A phenylalanine on a β-strand marks the site considered here, on a carboxypeptidase regulatory-like domain-containing protein from Schleiferiaceae. The binder is a three-helix miniprotein of 73 residues. Every structure and every verdict on binding below is predicted rather than measured.

Target sequence: MAKAFSKAIFFISTLLIISCSPDNNPYKVTFRVTLPDGRPVQNAFIYLYTPVDNSLIDGYITTNQIGEATFSYDHKAIVEYEVGKGWYKRCDVVELQRGNIFVDVTIYPEGDPRRGCK

Starting binder: SEKDVFSEEEDRRLDAIDRRGELFEERAAGNPELVRRFKKALKDLMKKFLQQGDSEGYYRAMTQLLDELERLA

This is the structural model for those sequences.
Amino acid sequence: MAKAFSKAIFFISTLLIISCSPDNNPYKVTFRVTLPDGRPVQNAFIYLYTPVDNSLIDGYITTNQIGEATFSYDHKAIVEYEVGKGWYKRCDVVELQRGNIFVDVTIYPEGDPRRGCK
Amino acid sequence: SEKDVFSEEEDRRLDAIDRRGELFEERAAGNPELVRRFKKALKDLMKKFLQQGDSEGYYRAMTQLLDELERLA
């Protein structure tokens, strides 16, 4: 009985994989957003964009309870990003590479030159 | 100090509204036009919130969006 139920759950999960098919985007970046003291920041907003012609990157993601968020794209690109929560922000740039690169981002209060924002 | 930078109540509300959005997408999965409309509106709200730094405004706007769209699902 339990084994049959477990197999049914597995089949449902397999069907959901088809329905919720993950993007086939091989270029991923995972942000870890922290306060200056190192504590993770959940529910931080991350805007990703490229300033180039007809930029197709216009991504908005949010950090989870451990301060992480992942963005995926279908080719190599130099991506600008703005991370913010409340009056804390950080702006910078990253090059997307094949695989999953990790970027540690500290956000800073208004007036701090380390924000890198205009 | 930094313990007081962001409130637990704010994070609970943001977590709750994100979870409500996930449930909406699951229920509306059979209506791809409605899901597309939700995703577009969500992106516009996230852009606005990031620019304003206003999580309370985001929470209110997301609540209104979901109230409206759930009636259509």

At the start, that phenylalanine, target Phe45, meets binder Met46 and Leu50 from helix 2 and Tyr58 from helix 3. Helix 1 faces target Gln42 and Asn43, while the binder's N-terminal loop lays Val5 and Phe6 near target Tyr88. Each step mutates the template, meaning the best design so far, and is judged against it.

## Step 1: L14P and L50A

With L14P and L50A, the design is predicted to bind worse. In the template, binder Leu14 rests against target Asn43, and binder Leu50 against target Phe45, Glu82 and Gly84. The variant cannot be placed reliably. Proline may disrupt helix 1 and alanine may leave a gap beside helix 2, but their effects cannot be separated.

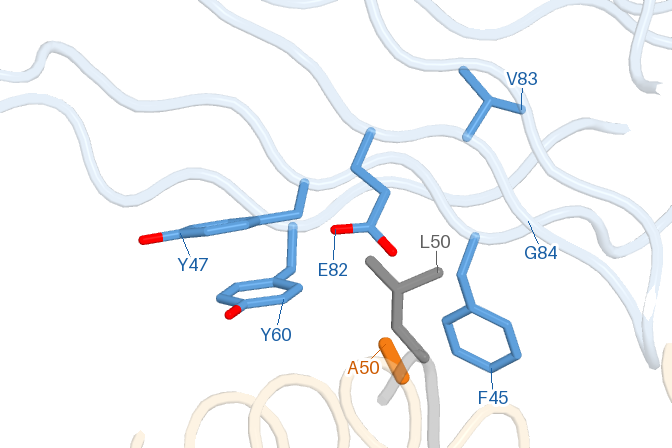
L50A, with the variant overlaid on the template's pose, showing the old side chain in gray, the new in orange and target residues including Phe45, Glu82 and Gly84 in blue. The close-ups each come from a single predicted structure, whose polar contacts are dashed; the text counts only contacts that most of the models share.

## Step 2: E2R and L50A

Pairing E2R with L50A gives a poorer predicted binder. Glu2, in the binder's loop, makes a backbone hydrogen bond to target Arg39 but lies near the like charge of target Asp37. Arginine should relieve that repulsion, yet no dependable binding mode emerges. Any relief apparently fails to offset the shortening of binder Leu50.

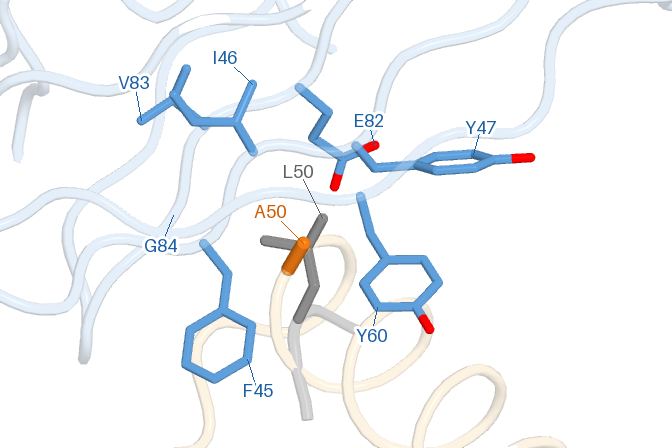
L50A beside target Phe45, Tyr47, Tyr60 and Glu82.

## Step 3: F6Y and L50A

The combination of F6Y and L50A is inferior by the score. Binder Phe6 normally nestles among target Val41, Lys85 and Tyr88, where an added hydroxyl may be hard to accommodate. The variant's position is uncertain, as in both earlier designs containing L50A, which casts suspicion on the alanine without isolating it.

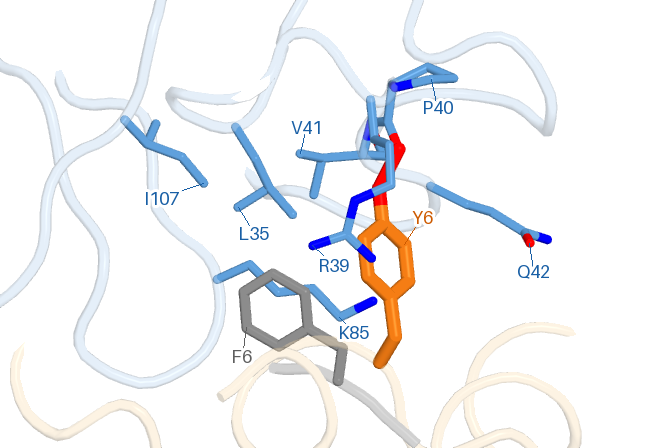
F6Y near target Leu35, Val41 and Lys85.

## Step 4: F6H and D11S

F6H and D11S together worsen predicted binding. Binder His6 keeps none of the phenylalanine's steady contacts. On helix 1, Asp11 hydrogen-bonds to target Gln42 and Asn43 and forms a salt bridge with target Lys85, whereas serine manages only a hydrogen bond to that lysine. The binder shifts and brings its Gln51 onto target Phe45 and Glu82, seemingly too little to replace the lost packing and charge pairing.

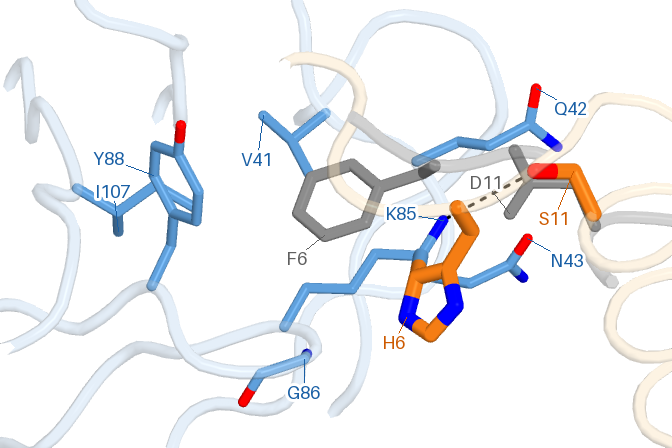
F6H and D11S with target Val41, Gln42, Asn43, Lys85 and Tyr88.

## Step 5: K47Y and L50Q

K47Y and L50Q, both on helix 2, yield a far poorer predicted binder. Binder Lys47 has no lasting partner in the template, and the variant finds no convincing placement. Glutamine at position 50 would put a polar amide where leucine covers target Phe45, and the bulky tyrosine might crowd the neighbouring surface.

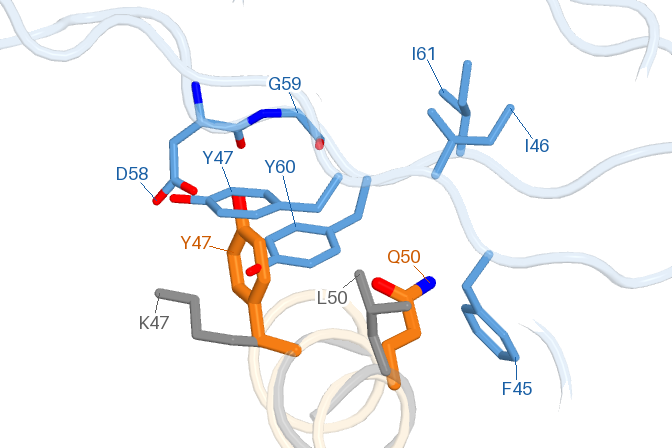
L50Q and K47Y, overlaid on the template's pose, near target Phe45, Tyr47, Asp58 and Tyr60.

## Step 6: E2F and Y58A

The variant carrying E2F and Y58A is predicted to bind worse. Binder position 2 loses its backbone hydrogen bond to target Arg39, and binder Ala58 does not reach target Phe45 as tyrosine does. Binder Phe6 also parts from target Val41, so the cost could arise in the loop, in helix 3 or in both.

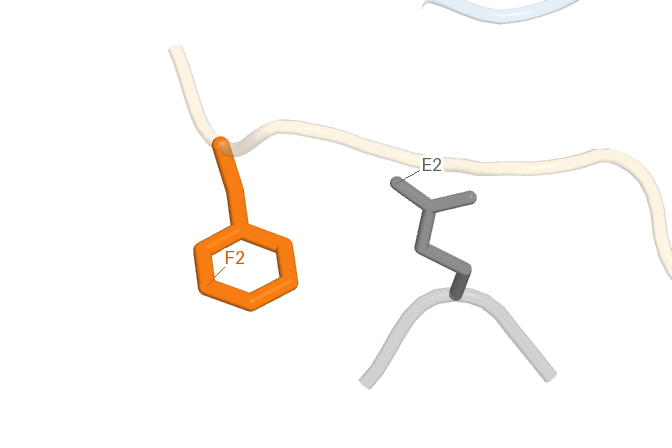
E2F, with the old binder overlaid on the new pose and no target residue near enough to draw.

## Step 7: F6Y and Y58L

Combining F6Y with Y58L makes the design inferior by the score. Binder Leu58 preserves the contact with target Phe45. Binder Tyr6, however, leaves the phenylalanine's partners for target Leu35 and Arg39, and hydrogen-bonds to the backbone of target Pro40. The binder moves, trading its backbone hydrogen bond at Glu2 for one from Val5 to target Lys85. The hydroxyl plausibly draws the ring from a more suitable seat.

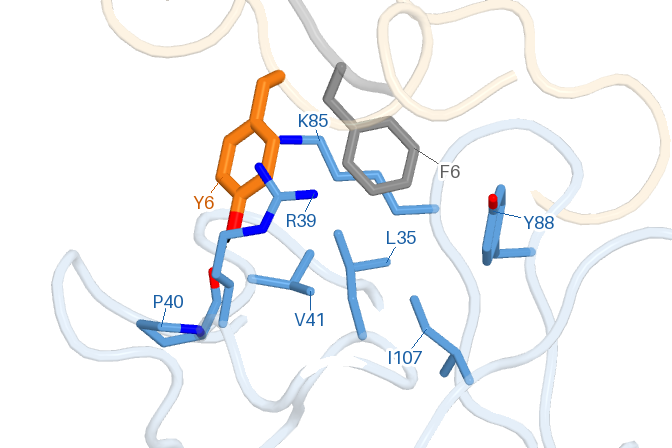
F6Y among target Leu35, Arg39, Pro40 and Val41.

## Step 8: F6E and K43L

A poorer predicted binder results from F6E with K43L. The first puts a carboxylate where the binder's ring lies against target Val41 and Tyr88, and the second removes the helix 2 charge that pairs with target Asp58. Either could explain why the complex can no longer be modelled with confidence.

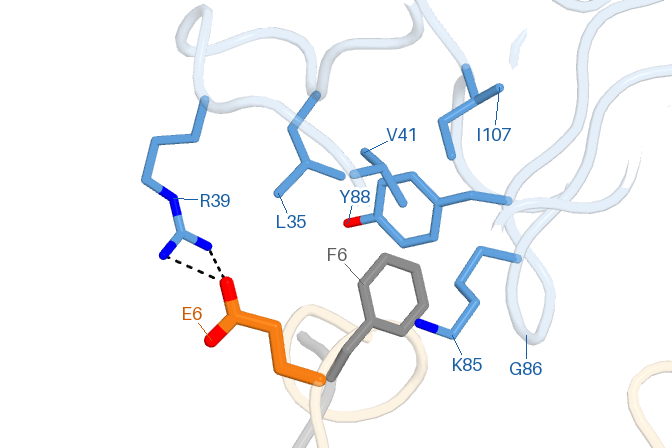
F6E near target Val41, Lys85 and Tyr88.

## Step 9: V5A and Y58M

When V5A accompanies Y58M, predicted binding is worse. Binder Val5 touches target Leu35 and Tyr88, but in the shifted complex the smaller alanine meets target Trp87 instead. Binder Met58 has no steady hold on target Phe45. The loop also loses contacts with target Arg39 and Val41, suggesting that valine helps keep it in register.

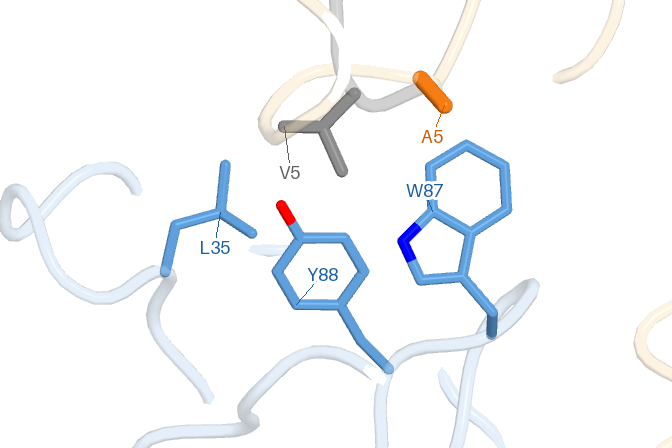
V5A with target Leu35, Trp87 and Tyr88.

## Step 10: F6D and D11Y

F6D and D11Y leave the design inferior by the score. No trustworthy arrangement is found, so only the template's contacts offer an explanation. Aspartate is probably a poor substitute for a ring against target Val41 and Tyr88, while tyrosine at binder position 11 cannot form the salt bridge to target Lys85.

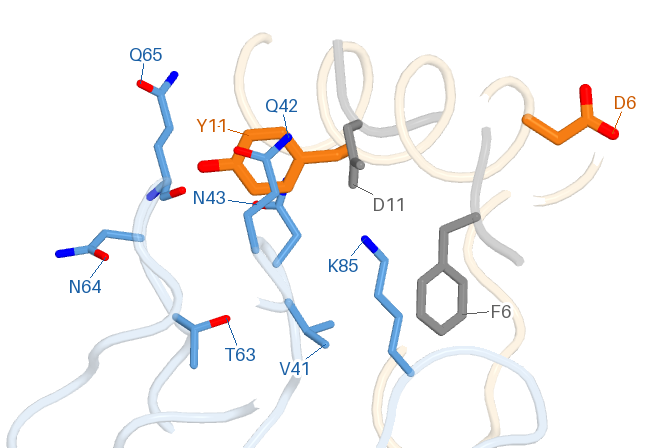
D11Y and F6D, overlaid on the template's pose, near target Val41, Gln42, Asn43 and Lys85.

## Step 11: D11L and L50R

With D11L and L50R, the design is predicted to bind far worse. Its placement is unresolved, but both mutations appear to mismatch their surroundings. A leucine side chain offers no hydrogen bonds to target Gln42 and Asn43. Arginine brings a charge to the nonpolar ring of target Phe45, and nearby target Glu82 apparently provides no rescue.

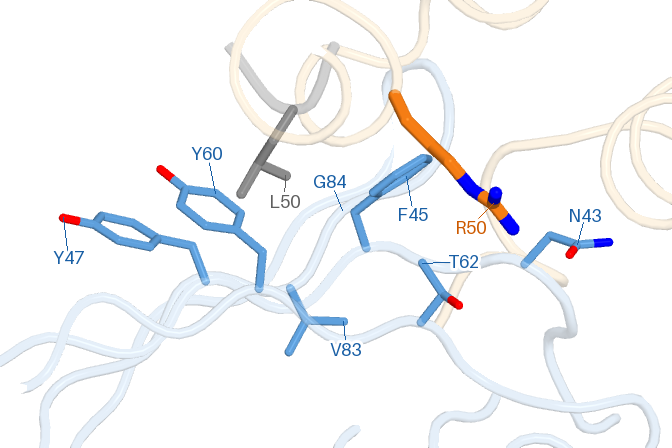
L50R, overlaid on the template's pose, near target Phe45, Tyr47 and Tyr60.

## Step 12: L50I and Y58G

L50I plus Y58G produces a poorer predicted binder. Binder Ile50 retains target Phe45 and Glu82 but loses target Gly84, binder Gly58 makes no stable contact, and the binder shifts. Isoleucine differs from leucine in shape, and glycine may loosen helix 3 as well as uncovering part of the target's ring.

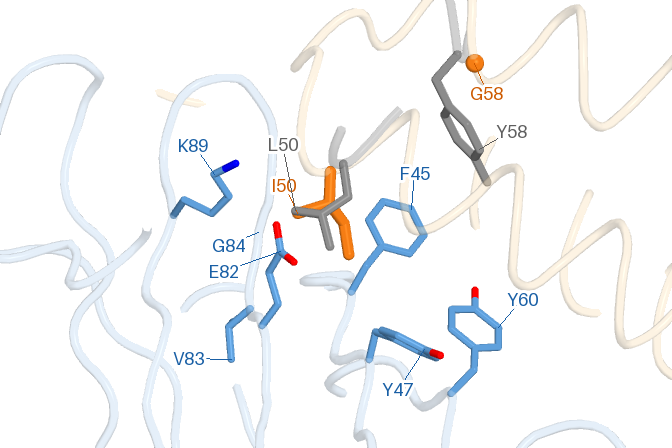
L50I and Y58G with target Phe45, Glu82 and Gly84.

## Step 13: K43I and L50H

Predicted binding is worse after K43I and L50H. Binder position 43 exchanges its salt bridge to target Asp58 for nonpolar contact with target Tyr47, and binder His50 keeps only target Phe45. The loop also releases target Arg39 and Val41. The new packing seems a poor return for these losses, and the starting design remains the template.

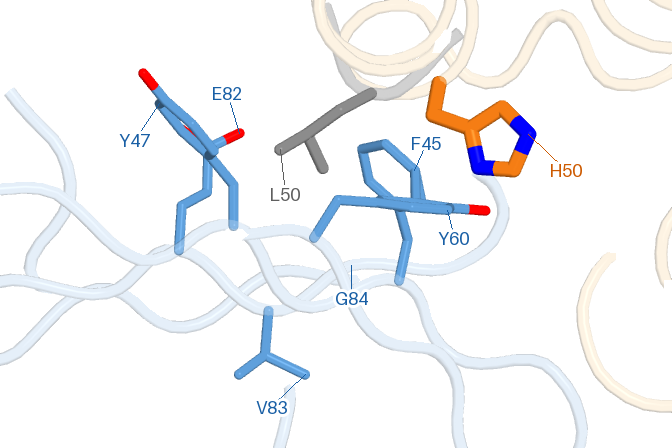
L50H beside target Phe45, Tyr47 and Glu82.

## Step 14: K47D and Y58H

The design bearing K47D and Y58H is far inferior by the score. It adopts no well-defined position on the target. Although binder Lys47 lacks a steady contact, an aspartate there could be repelled by target Asp58. Histidine at binder position 58 may also cover target Phe45 less well than tyrosine.

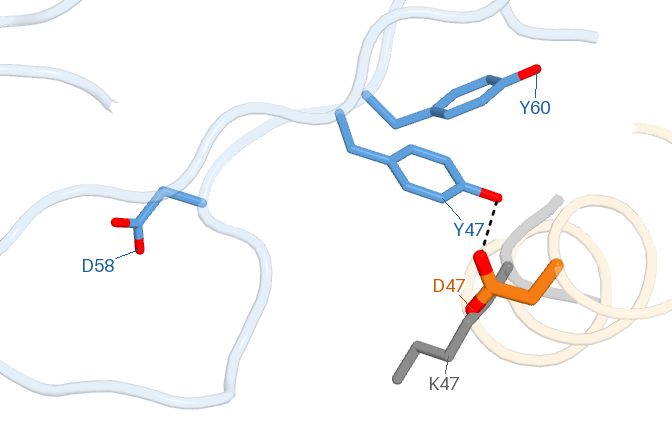
K47D near target Tyr47, Asp58 and Tyr60.

## Step 15: D4E and F49Y

With D4E and F49Y, the design is predicted to bind better. Neither position, in the loop and helix 2 respectively, holds the target steadily before or after. The binder nevertheless shifts, so that its Gln51 lies against target Phe45 and hydrogen-bonds to target Glu82. Meanwhile binder Glu2 loses its backbone bond to target Arg39, binder Leu50 leaves target Gly84, and binder Tyr58 leaves target Phe45.

The effect appears indirect, and the contacts do not reveal which mutation is responsible. Both are carried forward in the new template.

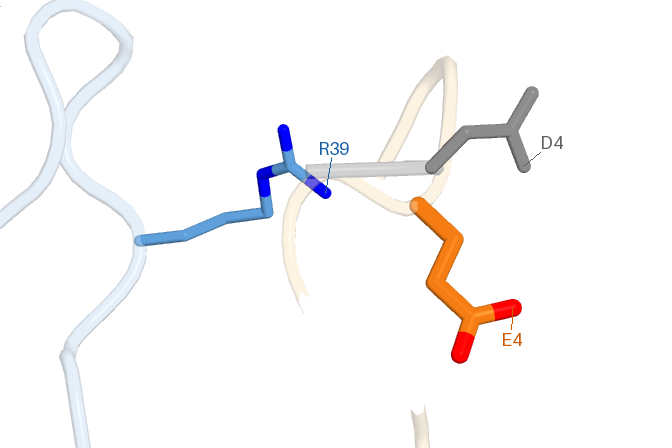
D4E near target Arg39.

## Step 16: D15N and D18K

D15N and D18K, both on helix 1, give a better predicted binder. Binder Asp15 hydrogen-bonds only to target Asn43, whereas asparagine engages target Gln42 as well. Binder Asp18 merely grazes target Asn43 and Thr62, but lysine hydrogen-bonds to both and to the backbone of target Thr63.

Aspartate's carboxylate can only accept hydrogen bonds, so this polar patch probably benefits from the added donors and from lysine's longer reach. The two mutations share the credit and both enter the template.

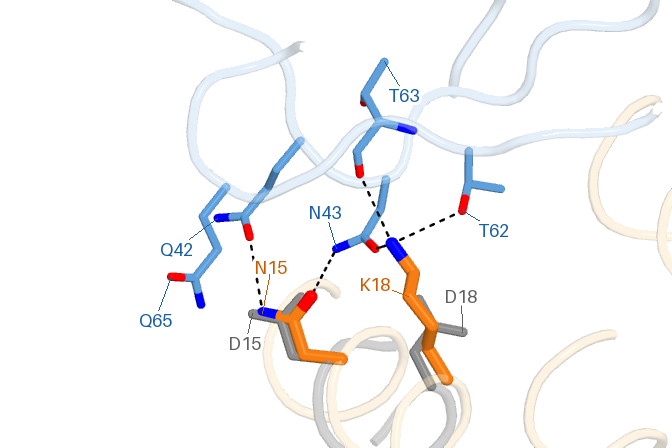
D15N and D18K with target Gln42, Asn43, Thr62 and Thr63.

## Step 17: E26R and Q64A

E26R and Q64A leave predicted binding essentially unchanged. These positions, on helices 1 and 3, have no persistent target partner in either form. Elsewhere, binder Met46 gains contact with target Phe45, while binder Gln51 loses its packing against target Glu82 and its hydrogen bonds to target Tyr60 and Lys89. These changes may offset one another, and neither mutation is retained.

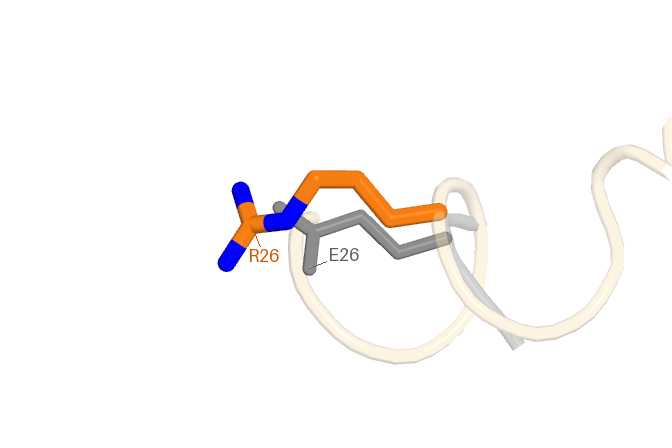
E26R, with no target residue near enough to draw.

## What the target favors

The best design is that of step 16, carrying D4E, D15N, D18K and F49Y. It is predicted to bind far better than the starting design, and its interface is modelled with confidence.

Final binder: SEKEVFSEEEDRRLNAIKRRGELFEERAAGNPELVRRFKKALKDLMKKYLQQGDSEGYYRAMTQLLDELERLA

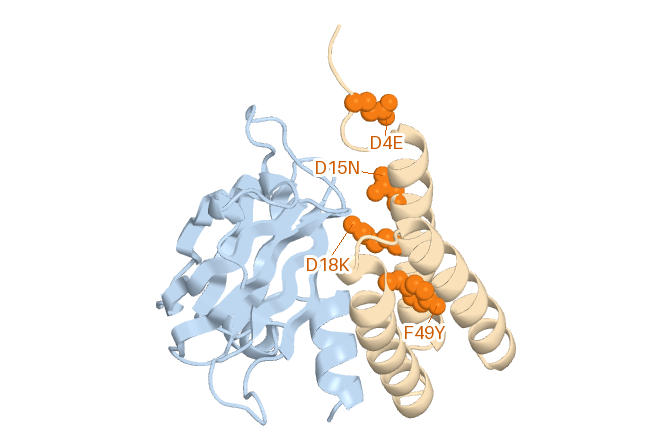
The whole final complex, with the target in pale blue, the binder in pale orange and side chains that differ from the start as orange spheres.

In the binder's loop, the predictions favor nonpolar side chains: Val5 against target Leu35 and Tyr88, and Phe6 against target Val41, Lys85 and Tyr88. On helix 1 they favor an acid at position 11 to pair with target Lys85, and leucine at 14 against target Asn43. Hydrogen-bond donors at binder positions 15 and 18 suit the patch formed by target Gln42, Asn43, Thr62 and Thr63.

On helix 2, the preferred arrangement sets Leu50 on target Phe45, with binder Gln51 beside it, hydrogen-bonding to target Tyr60 and Glu82. Binder Lys43 pairs with target Asp58 and joins binder Met46 and Lys47 around target Tyr60. Binder Tyr58 is worth keeping despite its absence from the final interface, since every variant replacing it fares worse.

The predictions disfavor polar replacements for binder Phe6, loss of the charge at 11 or 43, and smaller or more polar residues at 50. The largest setbacks pair glutamine or arginine at 50, or aspartate at 47, with a second change. Because all mutations come in pairs, each preference for a single position remains an inference.